# Reshaping a nanobody against a virulence factor domain-containing protein

The target was a virulence factor domain-containing protein from Pseudomonadota.

Target sequence: MPQKIVVYWRDIPSQIIIKRGRNKGKWVLSDRFQKAIDRAAMKAGKAGTDDYVAEWRRVTTECENSDDIQAQAEQEANQYEADYSDTRLKDLVKQGGLEQADA

Starting nanobody, numbered sequentially along the chain: QVQLAETGGGLVQPGGARTLSCAASESDFALYDFGWYRQAPGKPRELVAEITIDGKTKYGDSLKGRFTISRDNAANTVNLQMNNLAPEDTALYYCNADLIHGYVIEDYWGQGTQVTVSS

Computed backbone of the complex, before any changes:
Amino acid sequence: MPQKIVVYWRDIPSQIIIKRGRNKGKWVLSDRFQKAIDRAAMKAGKAGTDDYVAEWRRVTTECENSDDIQAQAEQEANQYEADYSDTRLKDLVKQGGLEQADA
Amino acid sequence: QVQLAETGGGLVQPGGARTLSCAASESDFALYDFGWYRQAPGKPRELVAEITIDGKTKYGDSLKGRFTISRDNAANTVNLQMNNLAPEDTALYYCNADLIHGYVIEDYWGQGTQVTVSS
């Protein structure tokens, strides 16, 4: 059964990966996500190389089979593009990349 | 880059048991998903077992609960316990390490260890 892996820096998503065995489709979210991650890292005092790298995480769920896992990755990514408005990303940046305010 | 060394292969009688071990050379062991794959002559490589960074496991459909994967992050090892072995389990068994961290997406394979089940 294929897996959907969403890569986050803290709580800000960065890319979607659809994995079936060792075959992968992947889609990097648009530049506004990377900019938000960079700003959040600076806000949180995590812009140094080791601190920045340590905050990457992933969430894995099962997903539907598809003949084209690359297209599937793009389709999943479009949902993240819609769900994370510019306002939501600005709030995440203010909170150092975290959904909760207490950091 | 992680380097993987499989051990524990060899000749085993039908119905027997065997533990394969995969030693990883990387200090960031906890960031890798690991898997065991096998390939018999003339057959495609197939999934035996996978274990994620969170410890979640997945098994190949044909294995019917006879095999158990585990990981020890302190010892940098991944183990495959194989029970009730049959001639159909004869194959070259590979350890695989899969890194998905930030923008890095890479996978690494061991050289494999042969398990031969004979009468």
């Amino acid at each position: 059964m294929p897996q959907k892996i969403v890569v986050y820096w803290r709580d800000i998503p960065s890319q979607i990966i659809i994995k079936r065995g060792r075959n992968k489709g992947k889609w990097v979210l648009s530049d506004r996500f990377q900019k938000a991650i960079d700003r959040a890292a600076m806000k949180a005092g995590k812009a140094g190389t080791d601190d920045y790298v340590a905050e990457w995480r992933r969430v894995t769920t099962e997903c539907e089979n598809s003949d084209d896992i690359q297209a599937q990755a793009e389709q999943e990514a479009n949902q993240y593009e819609a769900d994370y408005s510019d306002t939501r990303l600005k709030d995440l940046v203010k909170q150092g990349g975290l959904e909760q305010a207490d950091a | 880059q992680v380097q993987l060394a499989e051990t524990g292969g060899g000749l085993v009688q039908p119905g027997g048991a065997r533990t394969l071990s995969c030693a990883a050379s990387e200090s960031d062991f906890a960031l890798y998903d690991f898997g065991w794959y096998r390939q018999a002559p003339g057959k495609p490589r197939e999934l035996v077992a996978e274990i994620t960074i969170d410890g979640k496991t997945k098994y190949g459909d044909s294995l019917k609960g006879r095999f158990t994967i585990s990981r020890d992050n302190a010892a940098n090892t991944v183990n495959l316990q194989m029970n009730n072995l049959a001639p159909e389990d004869t194959a070259l068994y590979y350890c695989n390490a899969d890194l998905i961290h930030g923008y890095v997406i890479e996978d690494y394979w061991g050289q494999g260890t042969q398990v031969t089940v004979s009468s």

Nothing was measured in a laboratory: all structures and outcomes were computed predictions.

## 1. Design with I105→V + E106→P

Computed binding went down with I105→V + E106→P. In the binder's CDR3, I105 had rested against target I17, K24 and K26, while E106 had no stable partner. The variant could not be placed reliably on the target. Valine shortens the side chain and proline constrains the backbone, so either might have been responsible. The starting nanobody remained the running best.

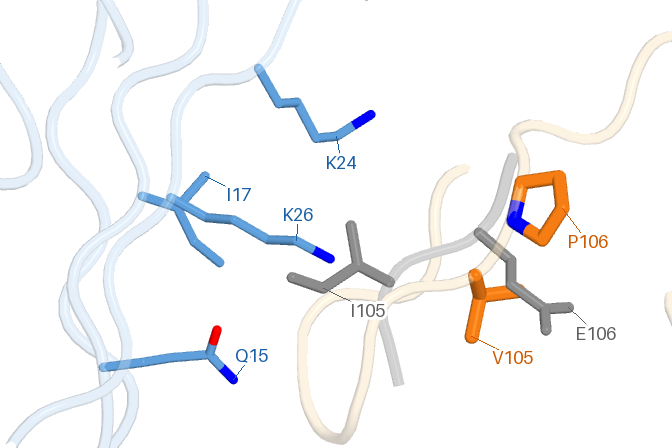
I105→V + E106→P overlaid on the earlier pose, with old side chains in gray, new ones in orange and target Q15, I17, K24 and K26 in blue. Throughout, dashed lines are the polar contacts of just the one model drawn; the discussion ignores those that don't recur across predictions.

## 2. Design with H101→F

H101→F was predicted to strengthen binding and became the running best. The CDR3 histidine had hydrogen-bonded to the backbone of target V53 and leaned on W56. Phenylalanine gave up that bond and packed against both residues, suggesting that this patch favored a nonpolar ring. Nearby, binder Y103 lost its hydrogen bond to target Q34 but gained contact with S14 and V28.

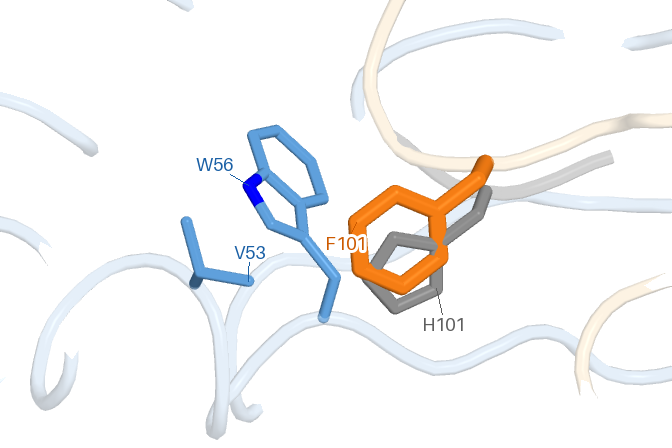
H101→F beside target V53 and W56.

## 3. Design with D107→E

With D107→E, computed binding went up. The aspartate in CDR3 had made no lasting contact, whereas glutamate formed a salt bridge with R22, in a target loop. The extra methylene group probably brought the same negative charge within reach of the arginine. This replacement joined F101 in the running best.

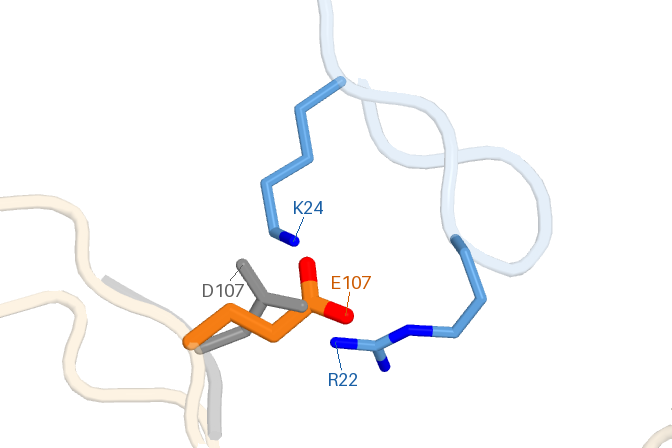
D107→E with target R22 and K24.

## 4. Design with E50→N + I100→T + G102→V

E50→N + I100→T + G102→V was predicted to destabilize the complex severely, and no dependable pose emerged. Binder E50, in CDR2, had formed a salt bridge with target K19. In CDR3, I100 had packed against target I5, I17 and R58, and the G102 backbone had hydrogen-bonded to target Q15. Lost charge, reduced nonpolar surface or crowding at the glycine could each have mattered. None of the replacements was kept.

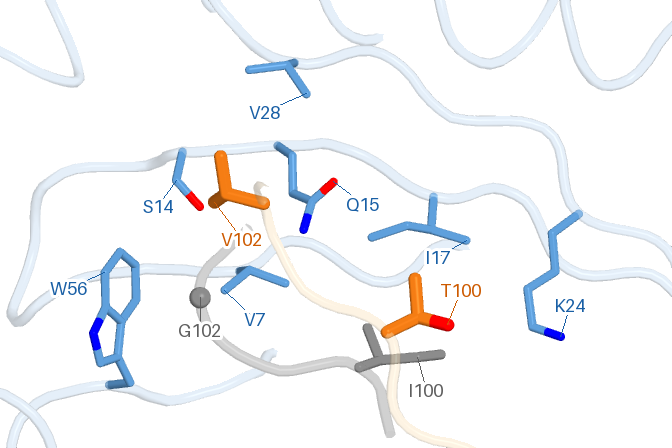
I100→T + G102→V overlaid on the earlier pose, near target V7, S14, Q15, I17, K24, V28 and W56.

## 5. Design with F101→M

F101→M was predicted to weaken binding, so phenylalanine stayed. Methionine still touched target V53 and W56, but the neighboring binder residue I100 lost contact with target I5. A flexible chain may have supported this stretch of CDR3 less well than a rigid, flat ring, even though both are hydrophobic.

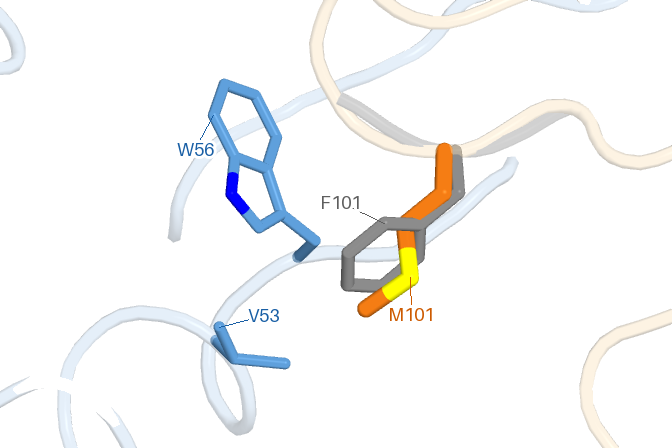
F101→M next to target V53 and W56.

## 6. Design with I53→V + Y103→H + I105→W

Computed binding fell sharply for I53→V + Y103→H + I105→W, which was discarded. Binder I53, in CDR2, had lain against target R58. Binder Y103 had covered target S14, V28, Q34 and W56, and I105 had met target I17, K24 and K26. The new pose was too uncertain to interpret. Shrinking two packing side chains while enlarging another may have spoiled the fit, but their effects could not be separated.

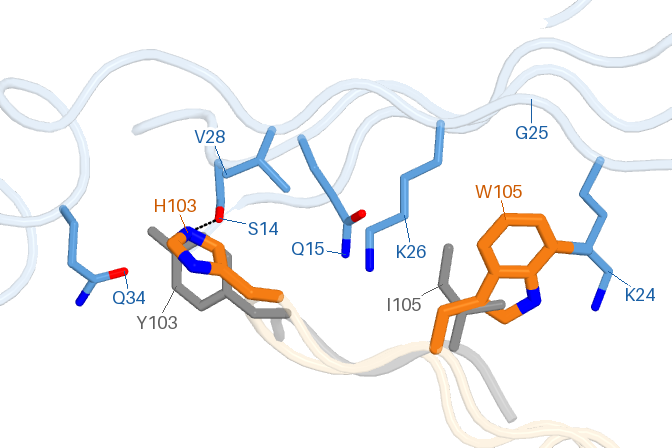
Y103→H + I105→W among target S14, Q15, K24, K26, V28 and Q34.

## 7. Design with G102→W + Y103→W

G102→W + Y103→W was predicted to weaken binding greatly, leaving the running best unchanged. Binder G102 had offered a backbone hydrogen bond to target Q15, and Y103 had fitted between target strand residues and the helix carrying Q34. No trustworthy arrangement was found for the variant. Adjacent tryptophans were plausibly too bulky where the binder's backbone ran so close to the target.

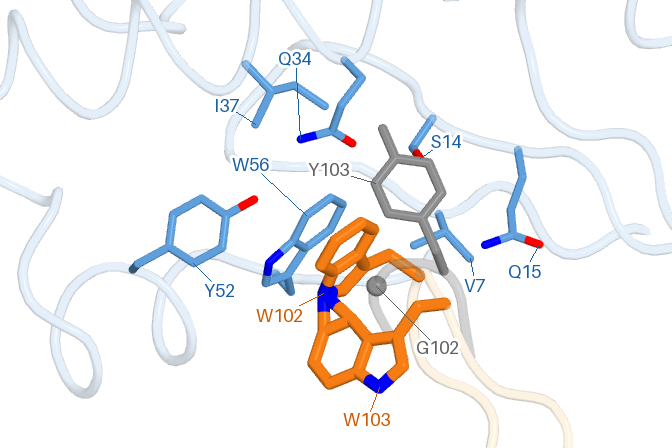
G102→W + Y103→W near target V7, S14, Q15, Q34, I37, Y52 and W56.

## 8. Design with K58→E

K58→E left computed binding essentially unchanged and was not adopted. In the running best, this CDR2 lysine had no consistent partner, while glutamate hydrogen-bonded to the backbone of target M1. Binder D33 gained a salt bridge to target K19, and binder Y37 a hydrogen bond to the target R22 backbone, but E107 lost its bridge to R22. These gains and losses may have canceled out.

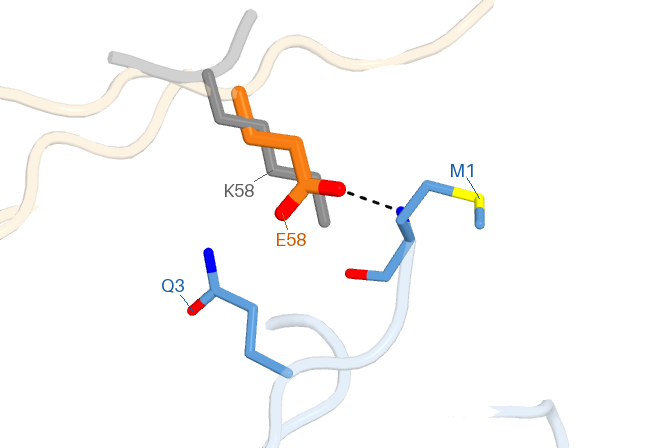
K58→E near target M1 and Q3.

## 9. Design with D33→W

A large drop in computed binding followed D33→W, and the replacement was rejected. The binder's CDR1 aspartate had formed a salt bridge with R58, on a target strand. Tryptophan removed the charge and added considerable bulk, and either could explain why the variant had no reliable pose.

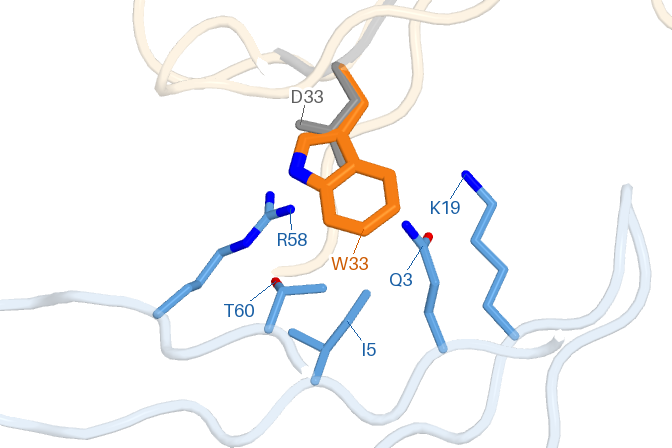
D33→W overlaid on the earlier pose, with target Q3, I5, K19, R58 and T60.

## 10. Design with D33→Q + I53→L + Y103→W

D33→Q + I53→L + Y103→W was predicted to destabilize the complex heavily and was set aside. Binder D33 and I53 had both engaged target R58, through charge and packing respectively, while Y103 had lain against target S14, V28, Q34 and W56. The variant's placement was uncertain. Glutamine cannot form a salt bridge, but leucine's different branching or tryptophan's larger ring might also have contributed.

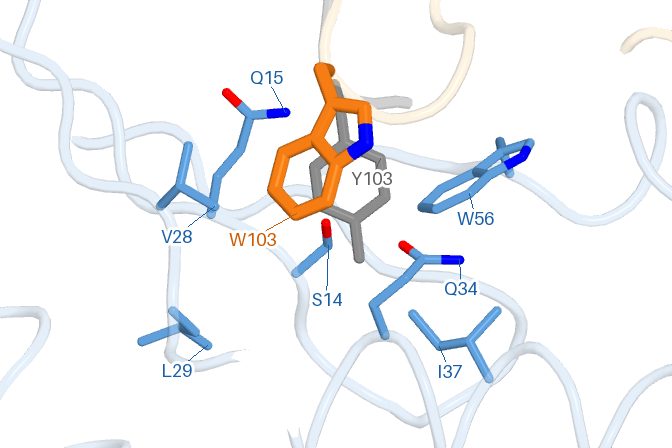
Y103→W amid target S14, Q15, V28, L29, Q34, I37 and W56.

## 11. Design with D33→G

For D33→G, computed binding went down steeply, so aspartate was retained. Glycine removed the side chain that had paired with target R58, and no convincing pose remained. Bulk could not be the cause here. Designs with tryptophan, glutamine and glycine had all lacked the acid, which pointed to negative charge as the likely requirement at binder position 33.

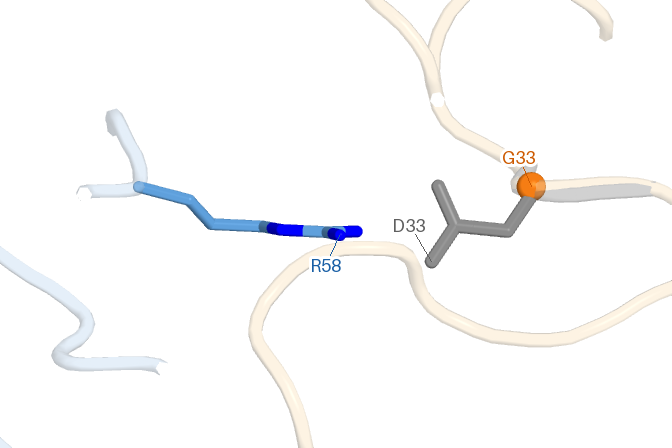
D33→G overlaid on the earlier pose, facing target R58.

## 12. Design with F101→R

F101→R was predicted to weaken binding drastically and was dropped. The binder's phenylalanine had packed against target V53 and W56, but with arginine the complex could not be modelled with confidence. A long, charged side chain probably suited this nonpolar patch poorly, in keeping with phenylalanine's advantage over histidine.

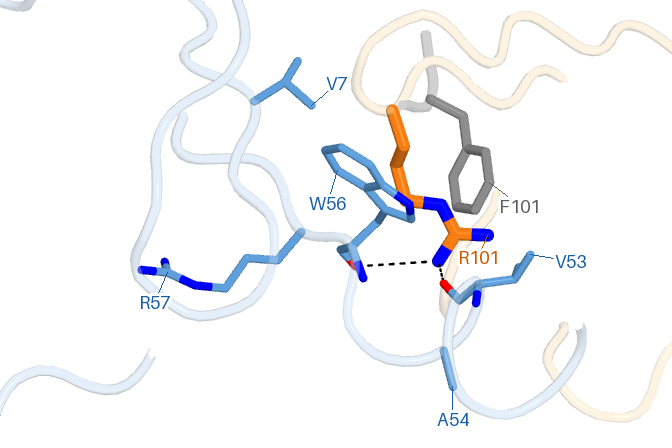
F101→R near target V7, V53, A54, W56 and R57.

## 13. Design with N96→W + I105→V

N96→W + I105→V was predicted to stabilize the complex and became the running best. At the base of CDR3, tryptophan packed against target R22, where asparagine had made a hydrogen bond. Binder V105 preserved isoleucine's contacts with target I17, K24 and K26, and binder D33 gained a salt bridge to target K19.

Neither replacement could be credited alone. However, valine was evidently tolerated here, which made proline the likelier cause of the first design's decline.

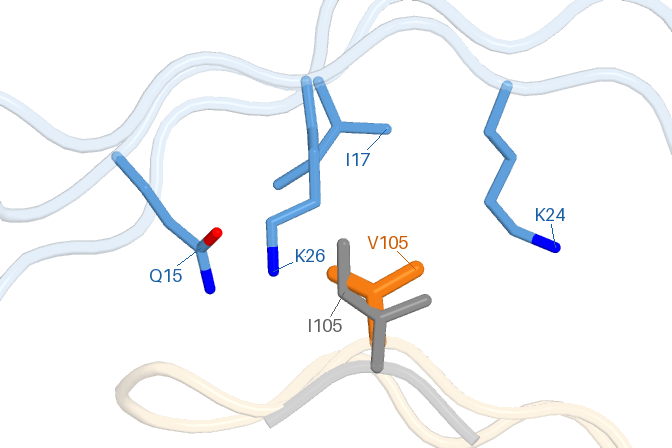
I105→V with target Q15, I17, K24 and K26.

## 14. Design with W96→N + V104→T + E106→A

Computed binding went up with W96→N + V104→T + E106→A, and all three entered the running best. The restored asparagine again hydrogen-bonded to target R22, which also gained a hydrogen bond from binder Y37 and a salt bridge from binder D98. Binder V104 had only grazed target Q15, whereas T104 made a backbone hydrogen bond to it. Neither residue at binder position 106 held a stable contact.

Some interactions disappeared: binder D33 with target K19, I100 with target K24, and Y103 with target V28. The polar network around R22 and the new backbone bond may have outweighed these losses, although no single replacement was isolated.

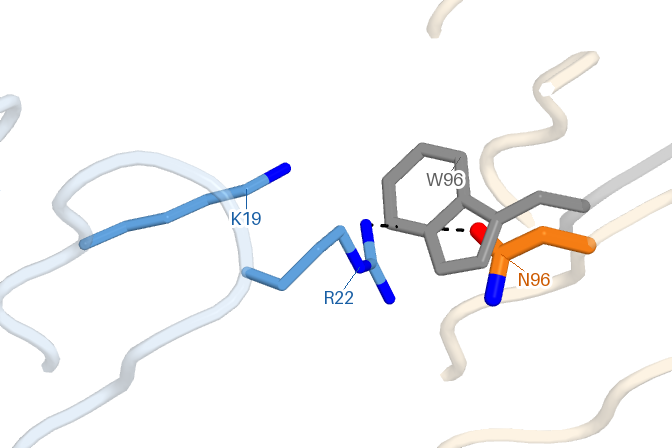
W96→N beside target K19 and R22.

## 15. Design with T52→Y + F101→Y + T104→R

T52→Y + F101→Y + T104→R was predicted to weaken binding substantially and was not carried forward. Binder T52, in CDR2, had lacked a regular partner, F101 had packed against target V53 and W56, and the T104 backbone had bonded to target Q15. All three side chains grew, and the variant had no credible pose to show which one caused the trouble.

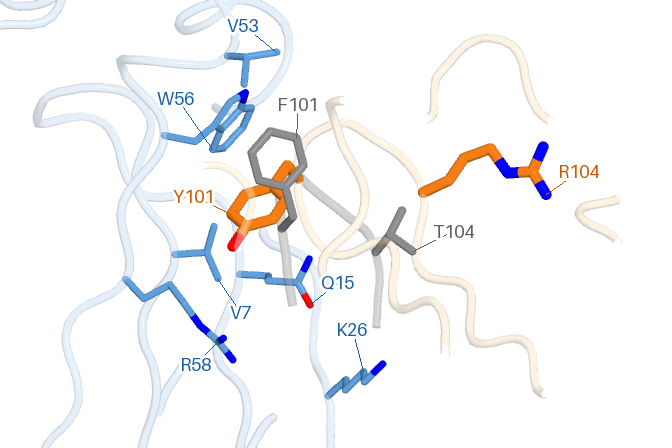
F101→Y + T104→R near target V7, Q15, K26, V53, W56 and R58.

## 16. Design with F101→Y + T104→R + E107→D

F101→Y + T104→R + E107→D sent computed binding far down, and the running best stood. Binder Y101 still lay on target W56 and hydrogen-bonded to the backbone of V53 and W56, but no longer packed against V53. Binder R104 lost threonine's backbone bond to target Q15. The shorter D107 bridged only to target R22, whereas E107 had also reached K24.

Elsewhere, binder I100 gained a backbone hydrogen bond to target R58 and framework W109 met target R22, but Y37 lost its bond to R22 and G102 its backbone bond to target S14. CDR3 may have loosened from the target strand. F101→Y + T104→R had now appeared in two much poorer designs, casting suspicion on the pair without separating its members.

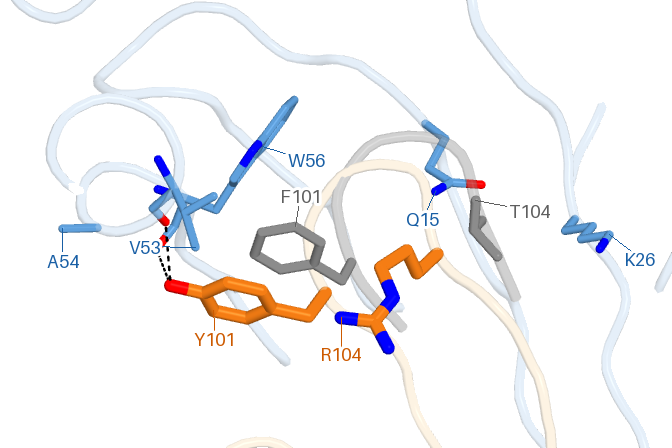
F101→Y + T104→R with target Q15, K26, V53, A54 and W56.

## What the predictions favor

Design 14 was the overall best, carrying H101→F + V104→T + I105→V + E106→A + D107→E. It had a confidently modelled interface and was predicted to bind far more strongly than the starting nanobody.

Final sequence: QVQLAETGGGLVQPGGARTLSCAASESDFALYDFGWYRQAPGKPRELVAEITIDGKTKYGDSLKGRFTISRDNAANTVNLQMNNLAPEDTALYYCNADLIFGYTVAEYWGQGTQVTVSS

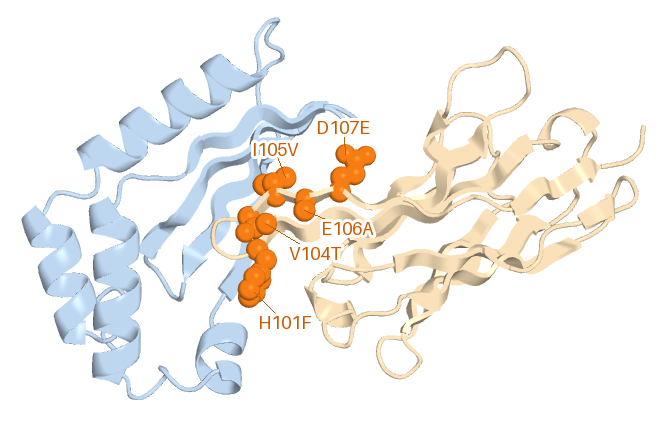
The whole final complex, with the target in pale blue, the binder in pale orange and side chains that differ from the start as orange spheres.

The predictions favored acidic binder residues facing the target's basic ones: D33 opposite R58, D98 opposite K19, R22 and K24, and the longer E107 reaching R22 and K24. Binder Y37 and N96 added hydrogen bonds to R22, although position 96 also accommodated tryptophan.

Packing came mainly from CDR3. The favored binder had phenylalanine at 101 against target V53 and W56, tyrosine at 103 against S14, Q34, I37 and W56, and branched aliphatic side chains at 100 and 105 around I17, with binder I53 resting on target R58. The small binder residues G102 and T104 made backbone hydrogen bonds to the target strand carrying Q15.

Single replacements argued against removing the binder's acid at 33 or putting methionine or arginine at 101. With less certainty, because they were tested only in combination, the predictions also disfavored larger residues at 102, histidine or tryptophan at 103, tryptophan at 105, proline at 106, and tyrosine at 101 together with arginine at 104.